Substitutions in a minibinder against dTTP/UTP pyrophosphatase

The target is dTTP/UTP pyrophosphatase from Pseudomonadota: MQTRTLMLASASPRRAELLSQIGVEFIQQPVDLDESALTNEPPKAQVLRLAAEKANAAWLQVEGTAQVVLASDTMVVLDNQALGKPRNAEHARSMLQSLSGRQHEVMTSVSVRDATRQKTLCVVTQVVFGPLTAVQIDDYWATGEPVDKAGAYGIQGIGGQFVKSINGSYSAVVGLPLYETVQLLKEFEVMS

The starting binder has 63 residues: SEEEKQEIIELLSEIYNRLESILQELYEYFFENGAPSEAIEIVYEAEEIVDEVYVELVLEVLQ

Folding the sequences together gives this model.
Amino acid sequence: MQTRTLMLASASPRRAELLSQIGVEFIQQPVDLDESALTNEPPKAQVLRLAAEKANAAWLQVEGTAQVVLASDTMVVLDNQALGKPRNAEHARSMLQSLSGRQHEVMTSVSVRDATRQKTLCVVTQVVFGPLTAVQIDDYWATGEPVDKAGAYGIQGIGGQFVKSINGSYSAVVGLPLYETVQLLKEFEVMS
Amino acid sequence: SEEEKQEIIELLSEIYNRLESILQELYEYFFENGAPSEAIEIVYEAEEIVDEVYVELVLEVLQ
């Protein structure tokens, strides 16, 4: 039974779908802010800060339409470097070549707040790719799936075929760590 | 000043990175030596505290 209204401060259809899957009702209202790293900021620190900043920015705009805000940020990290979204086919090829046959990390943060308190956490998942050929990479780009994805892939779709194994949270790799999110939403009395 | 804010942010990032490295070393030591689950849980709790404090302090500086 849901007793408080929730705003999802994210444009991600994947996060919206994940919340819907666990039966949470919400208003979706994304925010826009500078997502670049601060000086010498490690990726995990960056993803935590961005989720908290997004939650705070959304809170300023809530205007009584919600009692709790949830925001999130996701990064694909290789060799302590965040991989963003690909700019073009060549950039996507470079990213996928770098991930080929190796382990990387997907870091997904969640920040939940109301009028009086805020809590932010990050879930880190290890993801291992099998080896990729140039043909596989070029064929994948041609599908259009990687265009809007950090690291140039999505585990939930066609790109899932590249993932040999994971250690951590599948839903976090998709975009929202459902186990941790439920605990936070219970703590903030959105879920009972 | 903006220069002072920048210096503080650099220090916060460095402190965060060093604490996370220490906690990772403790986790590996406990895991490799078969420590009880309670010891591993303390490391997880410490990581949560480090993350929370970083977020609070960096947001305060950025205000």
């Amino acid at each position: 039974m849901q007793t408080r209204t929730l705003m999802l401060a994210s444009a991600s259809p994947r996060r919206a779908e994940l919340l819907s899957q666990i039966g949470v009702e919400f208003i979706q209202q994304p925010v826009d802010l500078d997502e670049s790293a601060l000086t010498n900021e490690p990726p995990k620190a960056q993803v935590l800060r961005l989720a908290a900043e997004k939650a705070n920015a959304a809170w300023l705009q809530v205007e009584g339409t919600a009692q709790v805000v949830l925001a999130s940020d996701t990064m694909v990290v290789l060799d302590n470097q965040a991989l963003g979204k690909p700019r073009n086919a060549e950039h996507a090829r470079s990213m996928l070549q770098s991930l080929s046959g190796r382990q990387h990390e997907v870091m997904t943060s969640v920040s939940v707040r109301d009028a009086t308190r805020q809590k932010t956490l990050c879930v880190v998942t290890q993801v291992v790719f099998g080896p990729l050929t140039a043909v596989q990479i070029d064929d994948y780009w041609a599908t259009g799936e990687p265009v809007d994805k950090a690291g140039a892939y999505g585990i939930q779709g066609i790109g899932g075929q590249f993932v040999k194994s994971i250690n951590g949270s599948y839903s976090a790799v998709v975009g929202l760590p459902l186990y941790e999110t439920v605990q936070l939403l219970k703590e903030f009395e959105v879920m009972s | 000043s903006e220069e002072e804010k920048q210096e503080i942010i650099e220090l916060l990032s460095e402190i965060y990175n060093r604490l996370e490295s220490i906690l990772q070393e403790l986790y590996e030591y406990f895991f490799e030596n078969g420590a009880p689950s309670e010891a591993i849980e303390i490391v997880y709790e410490a990581e949560e505290i480090v993350d929370e404090v970083y977020v609070e302090l960096v947001l305060e500086v950025l205000q």

All structures and effects on binding described here are computed rather than measured.

The first step is Q6L+I9Y+V55A+L59F. On the binder's first helix, Gln6 hydrogen-bonds to target Thr39 and Ile9 rests against Leu38 in the same target loop. On its second helix, Val55 and Leu59 meet the target's helical Leu48 and Glu53. Once these substitutions are made, the binder is predicted to grip far more loosely than the starting design, which remains the incumbent. No reliable bound arrangement emerges, so the loss cannot be traced to particular contacts.

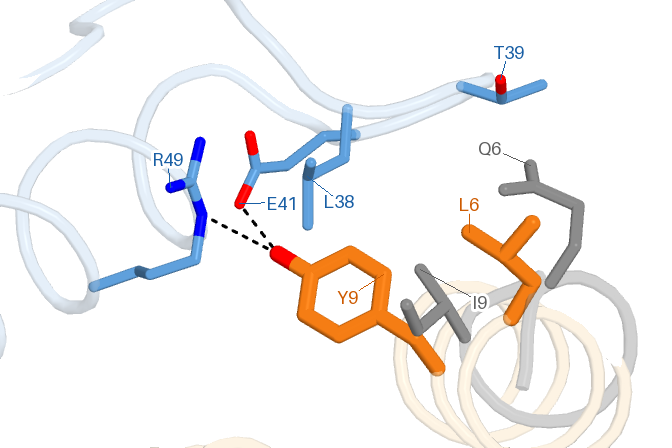
I9Y and Q6L are shown beside target Leu38 and Thr39, with old side chains gray, new ones orange and target residues blue. The close-ups each come from a single predicted structure, whose polar contacts are dashed; the discussion ignores those that don't recur across predictions.

The next step is N17L+E52N+V58E+L59F. Binder Asn17, Val58 and Leu59 touch target Pro42, Arg49 and Glu53, respectively, while binder Glu52 has no stable partner. The computed verdict is strongly destabilizing for binding, and the incumbent stays. Again the binder cannot be placed with confidence. L59F is common to both steps, which casts suspicion on a bulky ring there without isolating its effect.

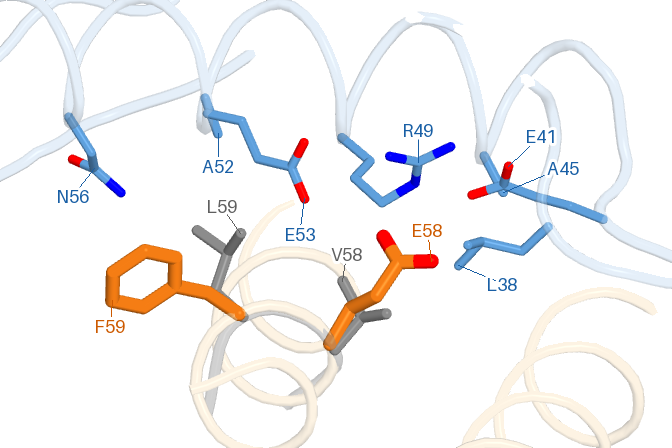
V58E and L59F are shown with target Arg49 and Glu53.

S13N+V61A alters binder Ser13, which lies against target Asn40, and binder Val61, which makes no lasting contact. If this pair is introduced, binding is expected to improve, and the variant becomes the incumbent. Asn13 hydrogen-bonds to the backbone of target Thr39 and fits against Asn40, Glu41 and Pro42. Binder Val55 and Leu62 also gain contacts with target Thr120 and Leu38, respectively. Since Ala61 has no steady partner, the likelier contributor is Asn13, whose amide reaches farther than a serine hydroxyl.

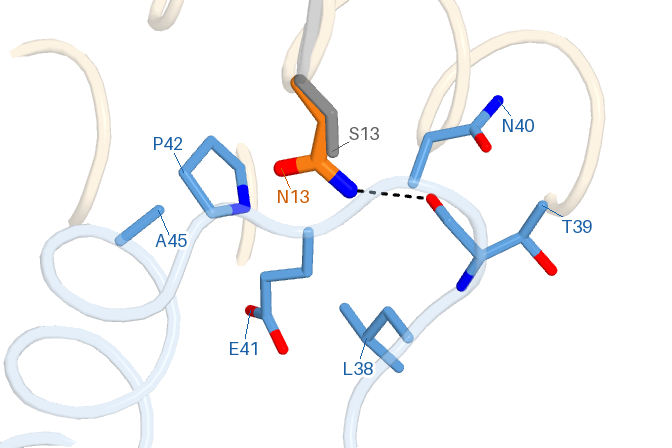
S13N is shown with the target loop from Leu38 to Pro42.

In I8T+L12I+E20L+E52Q, binder Ile8 and Leu12 have no regular target contact, Glu20 forms a salt bridge with target Lys44, and Glu52 grazes target Lys119 and Thr120. Evaluating the set suggests essentially unchanged predicted binding, so it is not kept. Leu20 finds no stable partner, while Gln52 hydrogen-bonds to the backbone of target Thr120. Binder Tyr16 takes over the contact with target Pro42 from binder Asn13. The new bond may offset the lost salt bridge, or both may matter little.

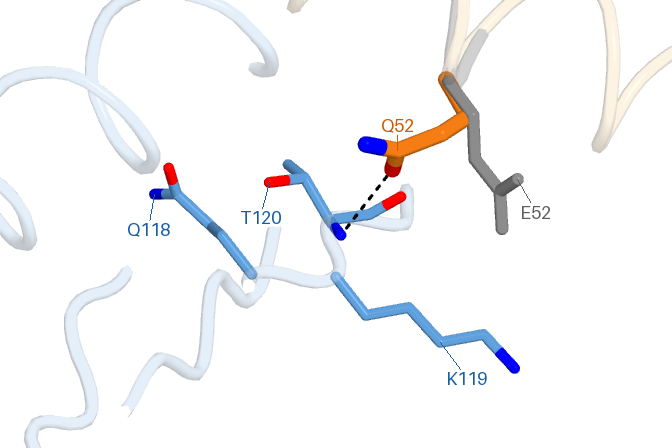
E52Q is shown with target Gln118, Lys119 and Thr120.

I9F+D51E enlarges binder Ile9, which touches target Leu38, and binder Asp51, which pairs with target Lys44 and lies against Leu48. The modelled effect is highly unfavorable, and the incumbent stands. Both new residues keep the old partners, while binder Leu62 moves from target Leu38 to Glu53. Larger side chains may displace the helices, but the contacts do not explain so large a loss.

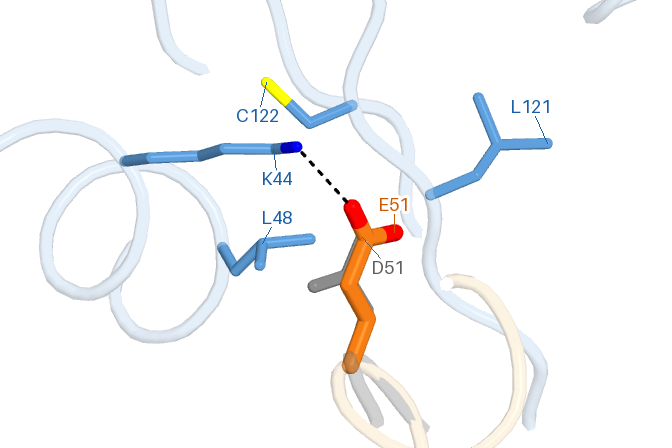
D51E is shown with target Lys44 and Leu48.

L59Q+L62D changes the end of the binder's second helix, where Leu59 meets target Glu53 and Leu62 meets target Leu38 and Arg49. With these substitutions made, the binder is predicted to hold far more loosely than the incumbent, and the pair is discarded. There is no dependable model of the complex. Polar side chains plausibly give up the leucines' nonpolar packing.

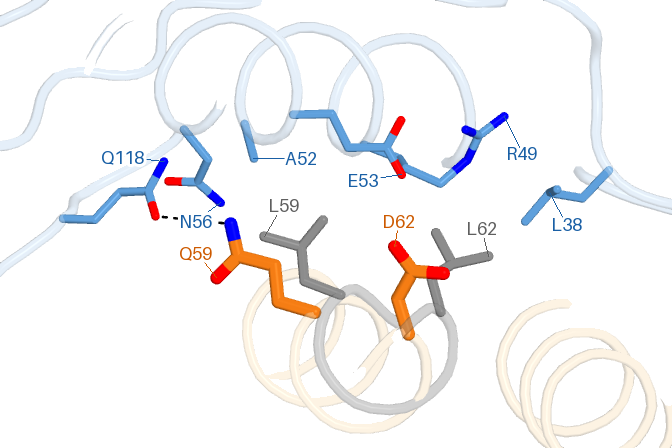
L59Q and L62D are shown with target Leu38, Arg49 and Glu53.

I9V+E47Q+Y54F+L62M involves binder Ile9 and Leu62, both against target Leu38; Glu47, which brushes target Lys44; and Tyr54, which hydrogen-bonds to target Glu41 and covers Ala45. The variant is computed to be strongly destabilizing for binding and is set aside. Val9 keeps its contact, but Gln47 has no steady partner and Met62 retains only target Arg49. Phe54 still meets target Ala45 but lacks the hydroxyl for Glu41. That missing bond and thinner packing around target Leu38 may both contribute.

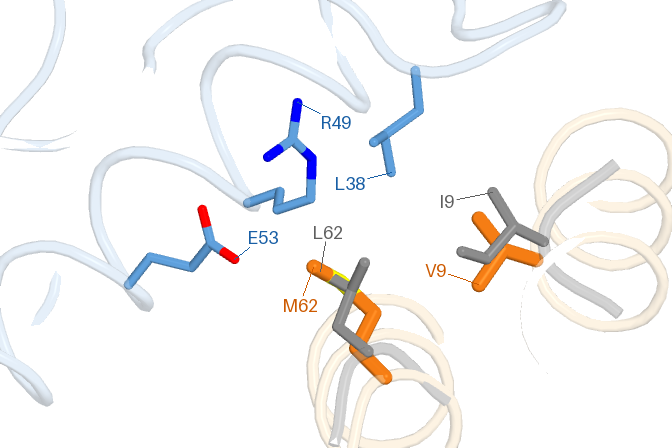
L62M and I9V are shown with target Leu38, Arg49 and Glu53.

N13M+L59E replaces binder Asn13, bonded to target Thr39, and binder Leu59, beside target Glu53. If these are introduced, predicted binding weakens greatly, so the incumbent remains. The binder's placement is uncertain. Methionine cannot reproduce the amide's hydrogen bond, and glutamate could repel target Glu53, so either might be responsible.

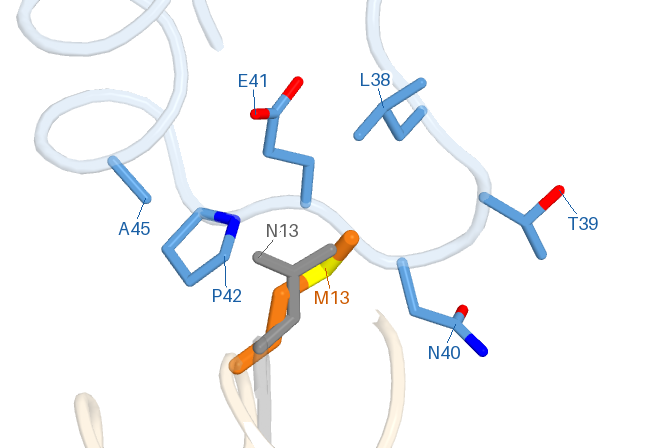
N13M is shown with target Thr39, Asn40, Glu41 and Pro42.

In E10A+E14D+E52Q+V58I, binder Glu10 touches target Thr39, Glu14 has no lasting partner, Glu52 skims target Lys119 and Thr120, and Val58 meets target Arg49. The prediction suggests better binding, and this becomes the incumbent. Ala10 stays against target Thr39, although binder Gln6 loses its bond there. Asp14 hydrogen-bonds to target Asn40, Gln52 bonds to the target strand backbone at Gln118 and Thr120, and Ile58 additionally reaches target Leu38. The gain may be shared, particularly as E52Q also appears in an earlier neutral step.

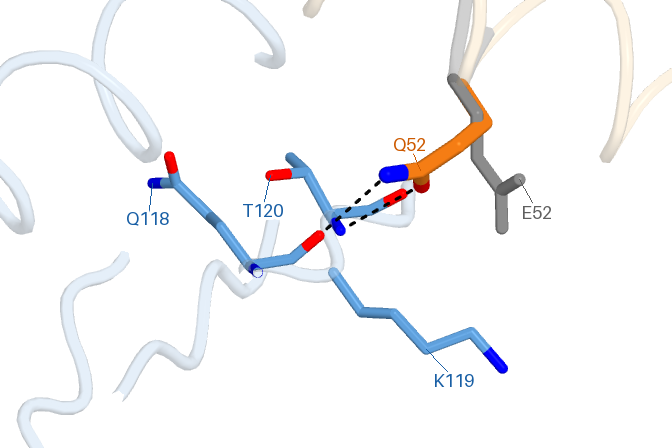
E52Q is shown beside target Gln118, Lys119 and Thr120.

N17A+E20L replaces binder Asn17, now only grazing target Pro42, and binder Glu20, salt-bridged to target Lys44. The predicted effect is favorable, and both are carried forward. Ala17 still grazes Pro42, binder Tyr16 loses its contact there, and Leu20 now lies against target Lys44. Leucine may cover the lysine's hydrocarbon stem while binder Glu47 and Asp51 satisfy its charge. Because E20L earlier accompanies no gain, alanine's preference for helices may also matter.

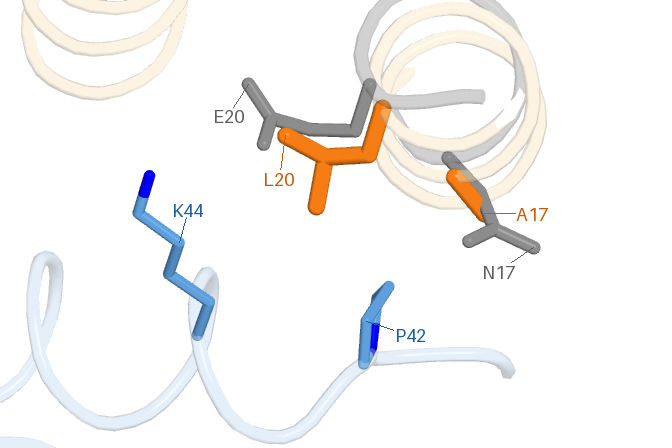
E20L and N17A are shown with target Pro42 and Lys44.

Of the binder residues altered in E25D+Y27W+E47D+E48A, only Glu47 steadily engages the target, through a salt bridge to Lys44. Once altered, the binder is expected to grip about as tightly as the incumbent, which is retained. Asp47 preserves the bridge and the others remain unengaged, which probably explains the tolerance.

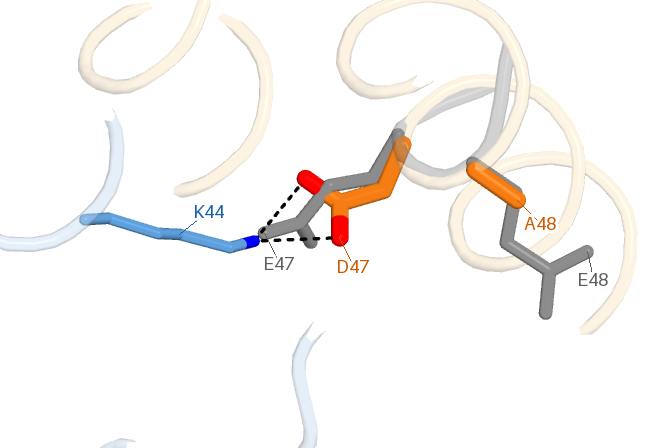
E47D and E48A are shown with target Lys44.

A10E+N13D changes binder Ala10, against target Thr39, and binder Asn13, bonded to that residue's backbone. The computed verdict is strongly destabilizing for binding, and the pair is dropped. Glu10 only brushes target Thr39. Asp13 loses the backbone bond and sits near target Glu41, which loses its own bond to binder Tyr54. Repulsion between the carboxylates is a likely cause.

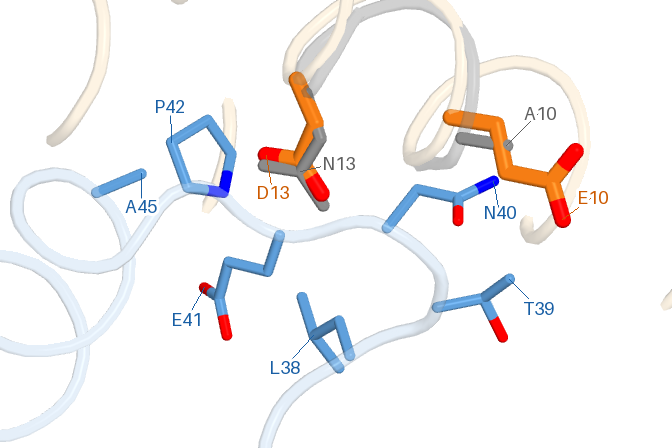
N13D and A10E are shown with target Thr39, Glu41 and Pro42.

A17E+F31E replaces binder Ala17, in slight contact with target Pro42, and binder Phe31, which has no regular partner. If these are introduced, modelled binding stays about the same, and the incumbent holds. Glu31 remains unengaged, while Glu17 rests on target Pro42 and hydrogen-bonds to target Asn80. The cost of removing water from a carboxylate may cancel these gains.

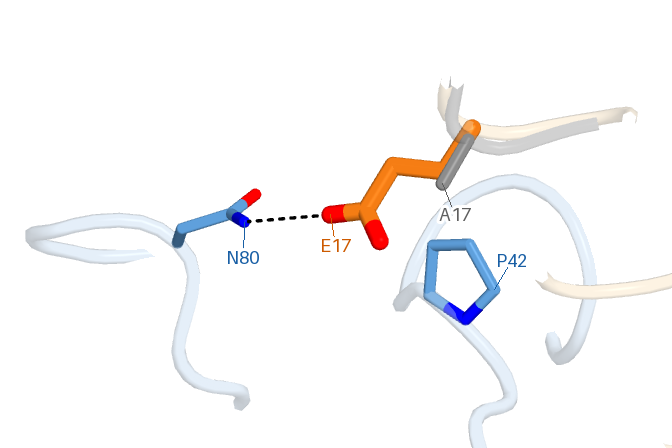
A17E is shown with target Pro42 and Asn80.

A17G+Y54F alters the same alanine and binder Tyr54, the partner of target Glu41 and Ala45. The prediction suggests poorer binding, so neither is kept. Gly17 still skims target Pro42, but Phe54 has no lasting contact. Losing the hydroxyl again accompanies a decline, although glycine may also loosen the first helix.

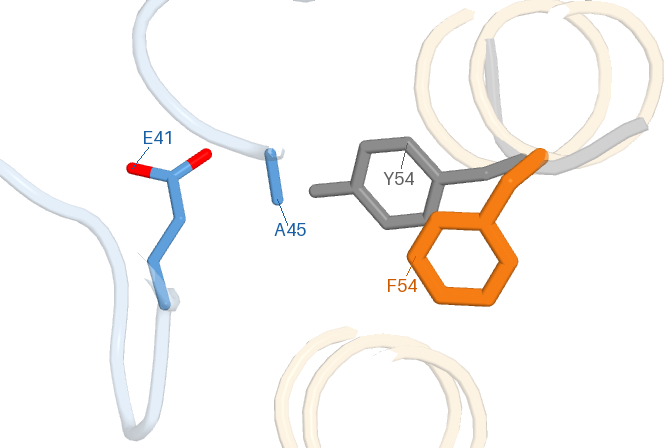
Y54F is shown with target Glu41 and Ala45.

N13D+Y54W replaces binder Asn13 and Tyr54, which hydrogen-bond to target Thr39 and Glu41, respectively. The modelled effect is highly unfavorable, leaving the incumbent in place. Both bonds vanish, Asp13 again approaches the like-charged target Glu41, and Trp54 leans on target Ala45 and Arg49. Binder Ile9 and Ile58 lose target Leu38, and binder Ala10 loses target Thr39, suggesting that charge, bulk or both push the loop away.

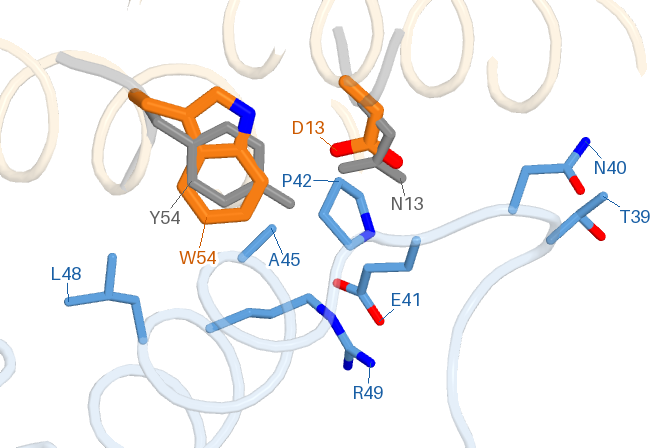
N13D and Y54W are shown with target Glu41, Ala45 and Arg49.

N13Y+L20E changes binder Asn13, bonded to the target loop, and binder Leu20, against target Lys44. With both made, the binder is predicted to grip far more loosely than the incumbent, which stays. Glu20 restores its salt bridge, and Tyr13 spreads across the loop without the backbone bond. Binder Ile9, Ala10 and Tyr16 lose target Leu38, Thr39 and Lys44, respectively. The ring of Tyr13 is probably too large for this site.

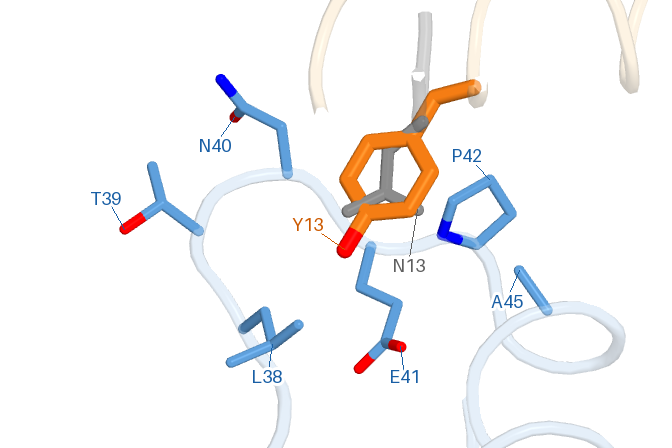
N13Y is shown with the target loop from Leu38 to Pro42.

The best design, E10A+S13N+E14D+N17A+E20L+E52Q+V58I+V61A, has a confidently modelled interface and is predicted to bind far better than the start: SEEEKQEIIALLNDIYARLLSILQELYEYFFENGAPSEAIEIVYEAEEIVDQVYVELILEALQ

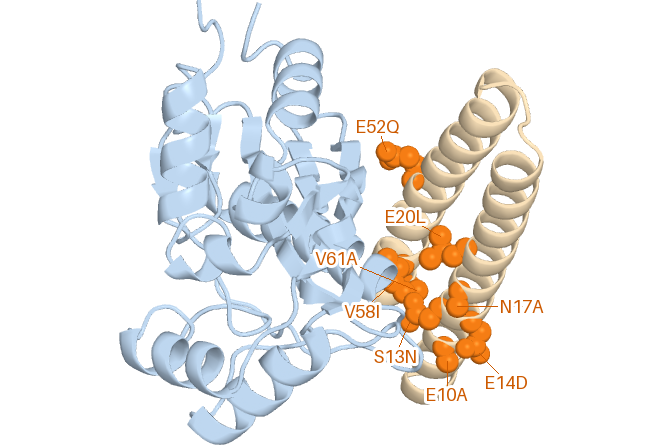
The final complex is shown with the target pale blue, the binder pale orange and side chains differing from the start as orange spheres.

Since no substitution is tested alone, the preferences at each position remain inferences. Facing the target loop from Leu38 to Pro42, the predictions favor well-fitted hydrogen-bonding groups on the binder: a compact neutral amide at 13 for the Thr39 backbone, aspartate at 14 for Asn40, and tyrosine at 54 for Glu41. They favor aliphatic side chains at binder positions 9, 58 and 62 around target Leu38, and at 55 and 59 against target Leu48 and Ala52. Target Lys44 suits binder acids at 47 and 51, flanked by Tyr16 and Leu20, while binder Gln52 reaches the backbone of target Thr120. The predictions disfavor binders with negative charge or bulk at 13, aromatic rings at 9 or 59, polar replacements for Leu59 and Leu62, or no hydroxyl at 54.